Researcher: How does a small protein grip a site that mixes exposed strand backbone, which needs hydrogen-bond partners, with histidines and aromatic rings? That is the problem posed by this SCP domain-containing protein from Actinomycetes.

The target sequence is: MTKKPKPGKPTKKPKETQPPGPSTGDAAEAAVVSLVNIERAKAGCKPLKPSGGLADLAGAFSLDMALRGFFDHTDPDGLTPWDRASAAGITTLGGENIARGQADAEAVMAAWMGSPGHRANILNCDYKTIGVGVQNGLGGPWWTQEFGY

The starting minibinder is: MSLEERAEREAERLGRLLGAERASIRRFPHDGKTYYAFVVDGPKEASTRRFESLEEILAFLRRERRRRRR

The two are predicted to dock like this:
Amino acid sequence: MTKKPKPGKPTKKPKETQPPGPSTGDAAEAAVVSLVNIERAKAGCKPLKPSGGLADLAGAFSLDMALRGFFDHTDPDGLTPWDRASAAGITTLGGENIARGQADAEAVMAAWMGSPGHRANILNCDYKTIGVGVQNGLGGPWWTQEFGY
Amino acid sequence: MSLEERAEREAERLGRLLGAERASIRRFPHDGKTYYAFVVDGPKEASTRRFESLEEILAFLRRERRRRRR
Repeated sequence: MTKKPKPGKPTKKPKETQPPGPSTGDAAEAAVVSLVNIERAKAGCKPLKPSGGLADLAGAFSLDMALRGFFDHTDPDGLTPWDRASAAGITTLGGENIARGQADAEAVMAAWMGSPGHRANILNCDYKTIGVGVQNGLGGPWWTQEFGY
Repeated sequence: MSLEERAEREAERLGRLLGAERASIRRFPHDGKTYYAFVVDGPKEASTRRFESLEEILAFLRRERRRRRR
């Protein structure tokens, strides 16, 4: 009499909760830009143009926050958003919004628009350009908006 | 009271009104000029914005505080 070993059924692992839709990568970043421009239209501002340089800046900062586990405009090296922009050859940076933990573009935009400081950046009609970065990871997702003149 | 001290007081008042963990003004040099930043920190969101003068940041802070009193 032998015990039949139960063969390991390949189970489809339940995925860790993945944010729905555009919550990672370029799609989530593009969704944030689209939502920003919807809010700007309501306020009578011109739409912001996506900027590759600002997007790279924002993506690098979101990654850094995720990797080093900090949440502040000033990084652990003491560099401000304007220091980081200058290092990347960007002279037009006017403001930065950051957020952590919101699951997708709609959630982060709702959080930012519900905060007068963040809303003031989004609705600053003098801005011309925007870059967005999102990074998944522990304590995340980590979101950054960079606004340019 | 100096203009800078007034602006710092207005930033603190706005921060309390917003429920922020910290709201402050930071002077910083950039591209040969002195700029001012208003920084608002919360547990899940933070924002900063550049201003070119203390008068400009003070006007902004007073506008934002009036909007929040409602």

Modeller: Every structure and effect here is predicted, and none comes from a binding measurement. The binder's third strand runs along a target strand. Residues we name up to position 70 are the binder's, and higher numbers are the target's. Each variant is built on, and compared with, the best design so far.

Researcher: In the first strand, R26 only grazes target T74 and T80. What does R26M do?

Modeller: Predicted binding is reduced, and no reliable pose emerges. Such light contacts hardly explain this, though the positive charge may matter.

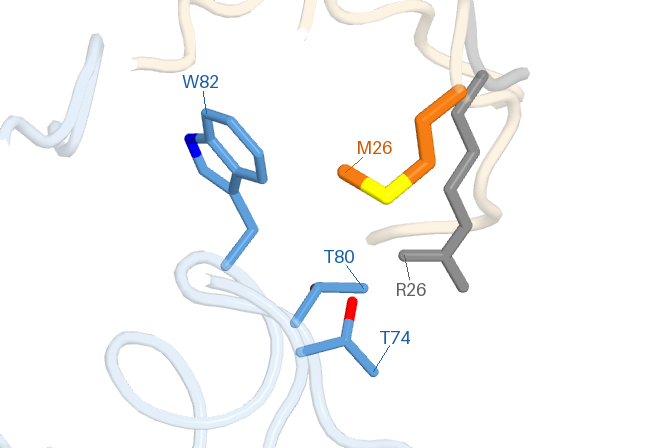
R26M near target T74, T80 and W82, with the old side chain gray, the new one orange and target residues blue. In every panel, a dashed line is a polar contact in that particular model; a bond that most other predictions lack is treated as absent in the text.

Researcher: What about A46L with R50Y, in the third strand? A46 rests on target H73 and I98, while R50 lies against W82 and hydrogen-bonds to the backbone of L93 and G94.

Modeller: The predicted effect is strongly negative, with no dependable pose. Leucine may crowd a tight spot, but either change could be responsible.

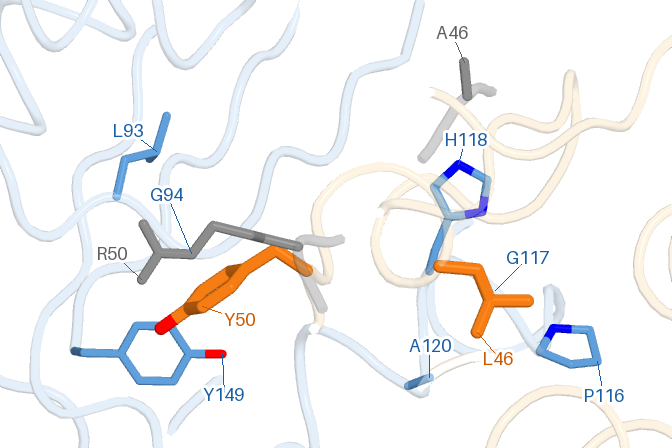
A46L and R50Y, overlaid on the earlier pose, with target L93, G94 and H118.

Researcher: And R26E with T48A? R26 brushes target T74 and T80; third-strand T48 touches H73 and W82 and pairs with the E96 backbone.

Modeller: Together they are computed to be unfavorable, and the binder's placement is uncertain. Charge reversal or the loss of threonine's packing could account for it.

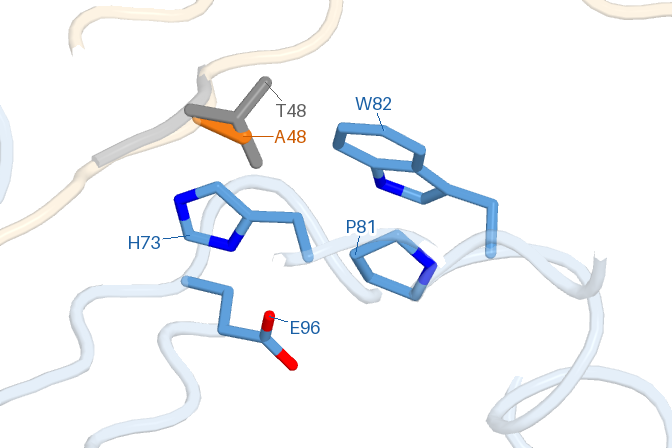
T48A beside target H73, W82 and E96.

Researcher: A46 also makes backbone hydrogen bonds to target H73, I98 and H118. How does A46S fare?

Modeller: Predicted binding is greatly improved, and A46S is carried forward. Serine keeps the pairing with I98, adds a hydrogen bond to H73 and touches F71. Its hydroxyl probably satisfies the histidine while taking little room. Elsewhere, a few hydrogen bonds disappear, but binder R26 gains a salt bridge to D72, and H30 reaches W82 and D83.

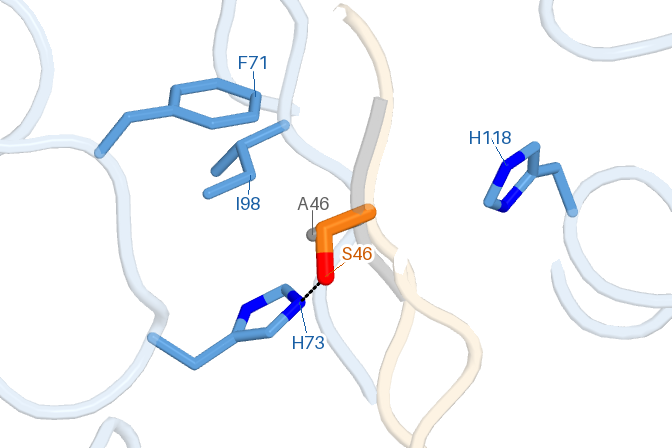
A46S among target F71, H73, I98 and H118.

Researcher: In the second helix, R68 leans on target P116, near the like-charged R119. What happens with R68Y?

Modeller: Predicted binding is essentially unchanged, so arginine stays. Tyrosine finds no stable contact, and any relief from repulsion may be offset by lost packing.

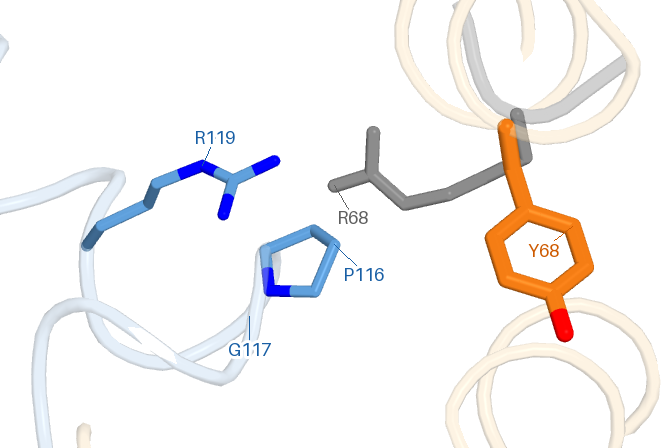
R68Y near target P116, G117 and R119.

Researcher: How about K33G with S46F? K33, in the second strand, has no lasting target contact, while S46 nestles against F71, H73 and I98.

Modeller: This variant is predicted to be very harmful and has no convincing pose. Phenylalanine removes the hydroxyl and probably overfills the space, although glycine could also loosen the binder's sheet.

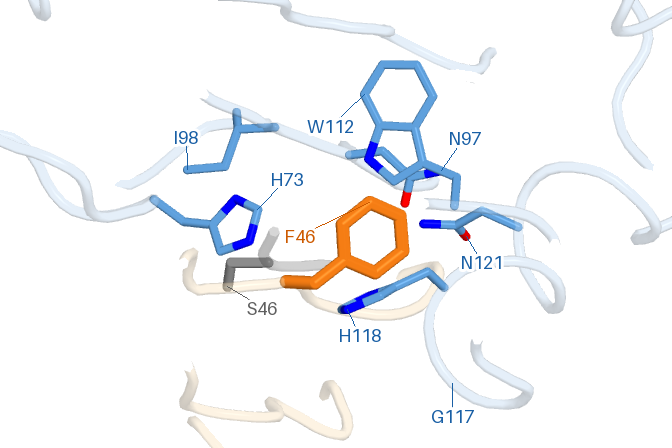
S46F, overlaid on the earlier pose, with target H73, I98, W112 and H118.

Researcher: R50 now lies against target W82 and pairs with the G94 backbone. What does R50L give?

Modeller: Predicted binding is sharply reduced, and the binder cannot be placed reliably. Hydrophobicity alone seems insufficient here. Arginine's reach and flat, charged tip may suit the tryptophan ring better.

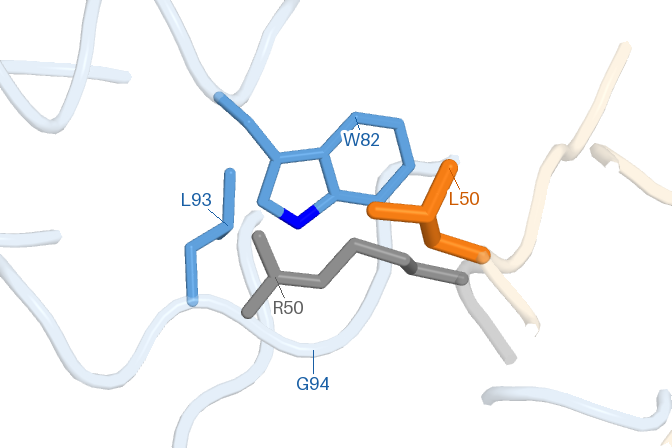
R50L beside target W82, L93 and G94.

Researcher: And E21T with R50V? First-strand E21 hydrogen-bonds to target S115 and H118, and R50 meets W82 and G94.

Modeller: The pair is computed to be highly unfavorable, leaving no trustworthy pose. That fits a need for arginine at 50, though losing the E21 bonds may contribute.

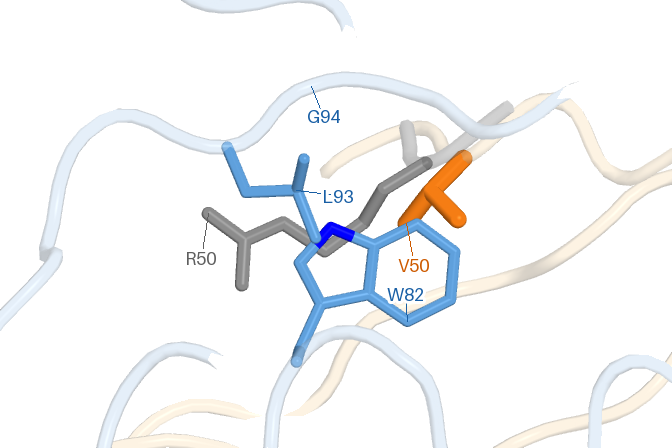
R50V, overlaid on the earlier pose, with target W82, L93 and G94.

Researcher: What follows from T48H with R49Y? T48 sits against target H73 and W82, whereas its neighbor R49 only skims residues including A120 and N121.

Modeller: A strongly negative effect is predicted, without a clear pose. Two rings may be hard to fit along the paired strand, but their effects cannot be separated.

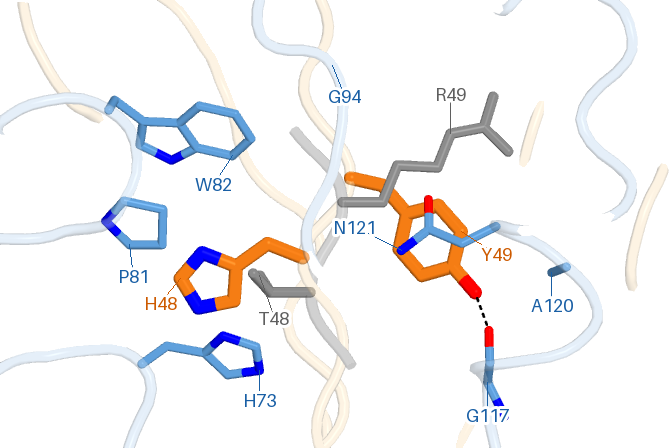
T48H and R49Y with target H73, W82, A120 and N121.

Researcher: Third-strand E45 hydrogen-bonds to target Q102 and lies against A111, W112 and H118. What about E45F?

Modeller: Predicted binding is greatly reduced. The ring contacts A99, A111, S115 and H118, but not Q102 or W112, and binder K44 loses its own bond to Q102. This partly polar patch may prefer a flexible, polar side chain.

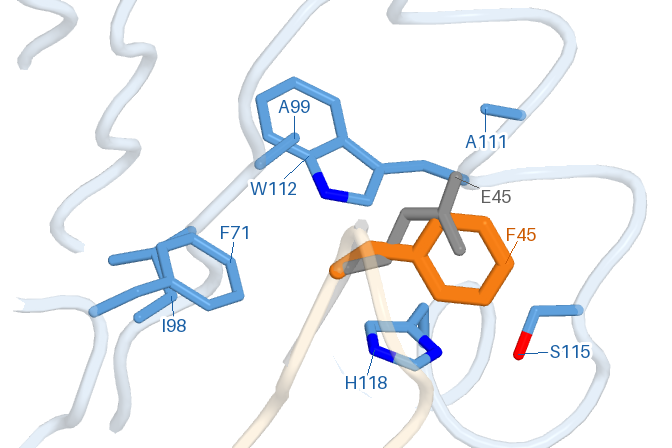
E45F among target A99, A111, W112, S115 and H118.

Researcher: F28, in the first strand, rests on target W82. How does F28L compare?

Modeller: It is predicted to be harmless, but brings no clear gain and is not kept. Leucine still contacts W82, although binder H30 loses W82 and D83. An aromatic ring seems dispensable at 28.

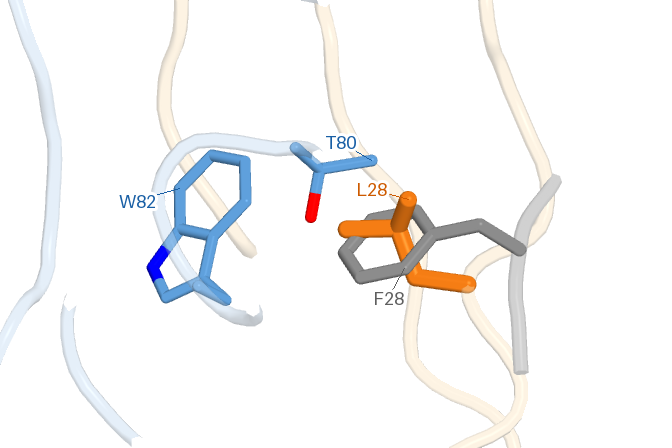
F28L beside target T80 and W82.

Researcher: Suppose E45L comes with R49M. E45 meets target Q102, A111, W112 and H118, while R49 makes only glancing contacts.

Modeller: The predicted effect is negative. Leucine touches A99, A111 and H118, methionine settles on A120 and N121, and binder R26 loses its salt bridge. This fits a polar preference at 45, without isolating it.

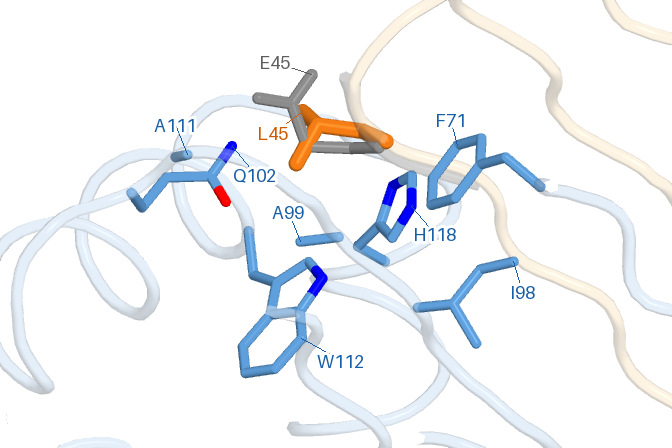
E45L among target A99, Q102, A111 and H118.

Researcher: E64, in the second helix, scarcely reaches target P116. What does E64W do?

Modeller: Predicted binding stays about the same, and the change is not retained. Tryptophan lies against P116 and G117, apparently adding little net benefit.

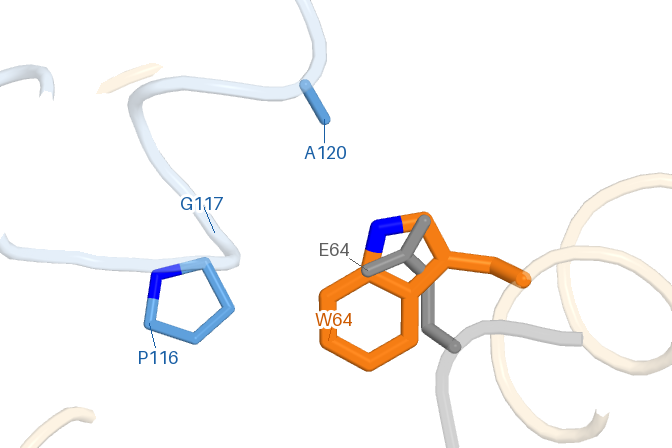
E64W near target P116, G117 and A120.

Researcher: And E64Y, from that same light contact with P116?

Modeller: The computed effect is roughly neutral, so E64 remains. Tyrosine hydrogen-bonds to the target's P116 backbone and touches P116 and A120. These contacts do not explain the absence of a gain.

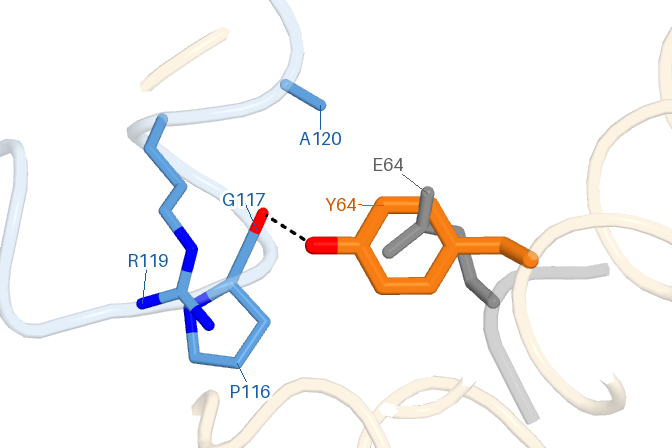
E64Y near target P116, R119 and A120.

Researcher: What about R26K with H30F, both in the first strand? R26 forms a salt bridge with target D72, and H30 touches W82 and hydrogen-bonds to D83.

Modeller: The pair is computed to be highly favorable, and both changes are carried forward. Lysine hydrogen-bonds to T74, and phenylalanine lies against W82 and T91. Binder R50 also gains contacts with G94 and Y149 and regains its bond to the L93 backbone. Better nonpolar cover around W82 may help, but neither change can be credited alone.

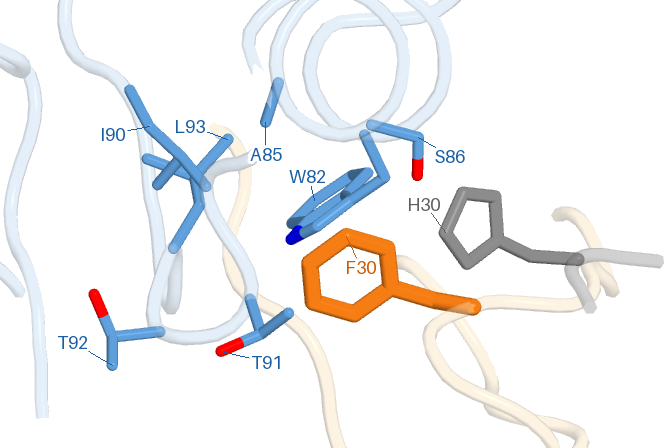
H30F among target W82, S86 and T91.

Researcher: How does D31N with R50T fare? Loop residue D31 touches target T91, and R50 now engages W82, L93, G94 and Y149.

Modeller: Predicted binding is much reduced, with no credible pose. Threonine is probably too short to replace arginine, though D31N may share responsibility.

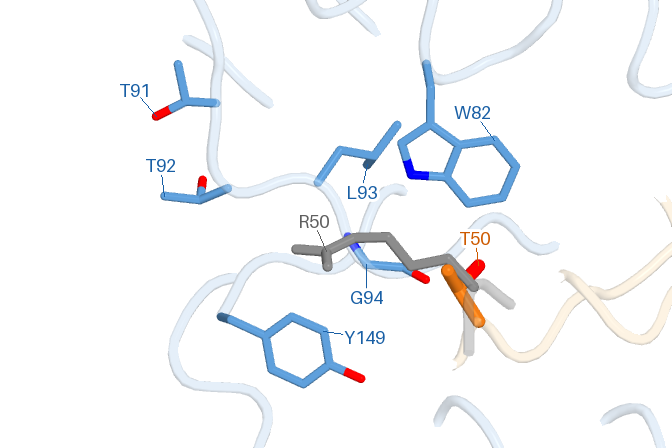
R50T, overlaid on the earlier pose, with target W82, L93, G94 and Y149.

Researcher: And V40I with R63E? Second-strand V40 touches target G117, while R63, in the second helix, has no persistent target contact.

Modeller: Predicted binding is effectively unchanged, and neither is kept. Isoleucine reaches H118 as well as G117, and E63 finds no steady partner. Binder E45 loses its Q102 and A111 contacts, so small gains and losses may cancel.

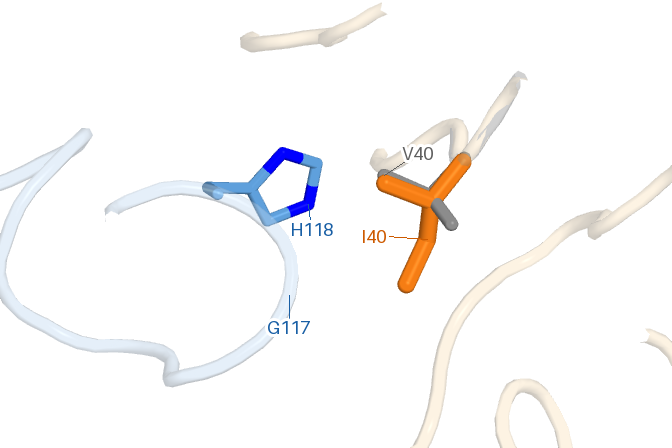
V40I beside target G117 and H118.

Researcher: What of R49M with R50V? R49 just skims the target, while R50 contacts W82, L93, G94 and Y149.

Modeller: The combination is predicted to be very harmful. Methionine rests on A120 and N121. Valine keeps W82 and the G94 pairing but loses L93 and Y149. Given R50L, losing arginine is the likelier cause.

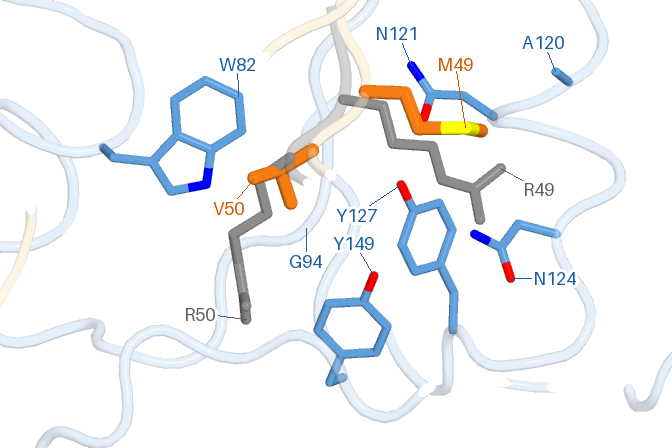
R49M and R50V with target W82, G94, A120, N121 and Y149.

Researcher: Which design is best overall?

Modeller: The one carrying R26K, H30F and A46S. Its predicted binding is greatly improved over the start, and its interface is modelled with confidence.

Its sequence is: MSLEERAEREAERLGRLLGAERASIKRFPFDGKTYYAFVVDGPKESSTRRFESLEEILAFLRRERRRRRR

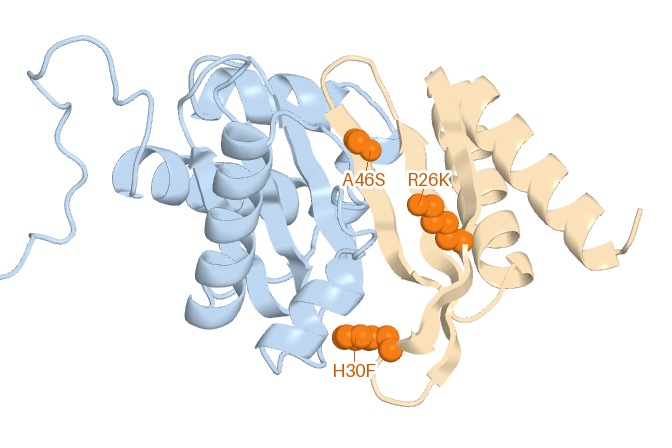
The final complex, with the target pale blue, the binder pale orange and side chains that differ from the start as orange spheres.

Researcher: What does this target want from a binder?

Modeller: The predictions favor backbone pairing along binder positions 44 to 50. Within that stretch, they favor a small hydrogen-bonding serine at 46 beside target H73, glutamate at 45 near Q102 and W112, and arginine at 50 against W82. Threonine at 48 seems worth keeping, though that evidence comes from paired changes.

On the first strand, they favor nonpolar side chains at 28 and 30 around target W82, with a positive residue at 26, although the gain from K26 and F30 is seen only jointly. They argue against bulk at 46, large hydrophobic residues at 45 and replacing R50, while aromatic residues at helix positions 64 and 68 offer no clear predicted benefit.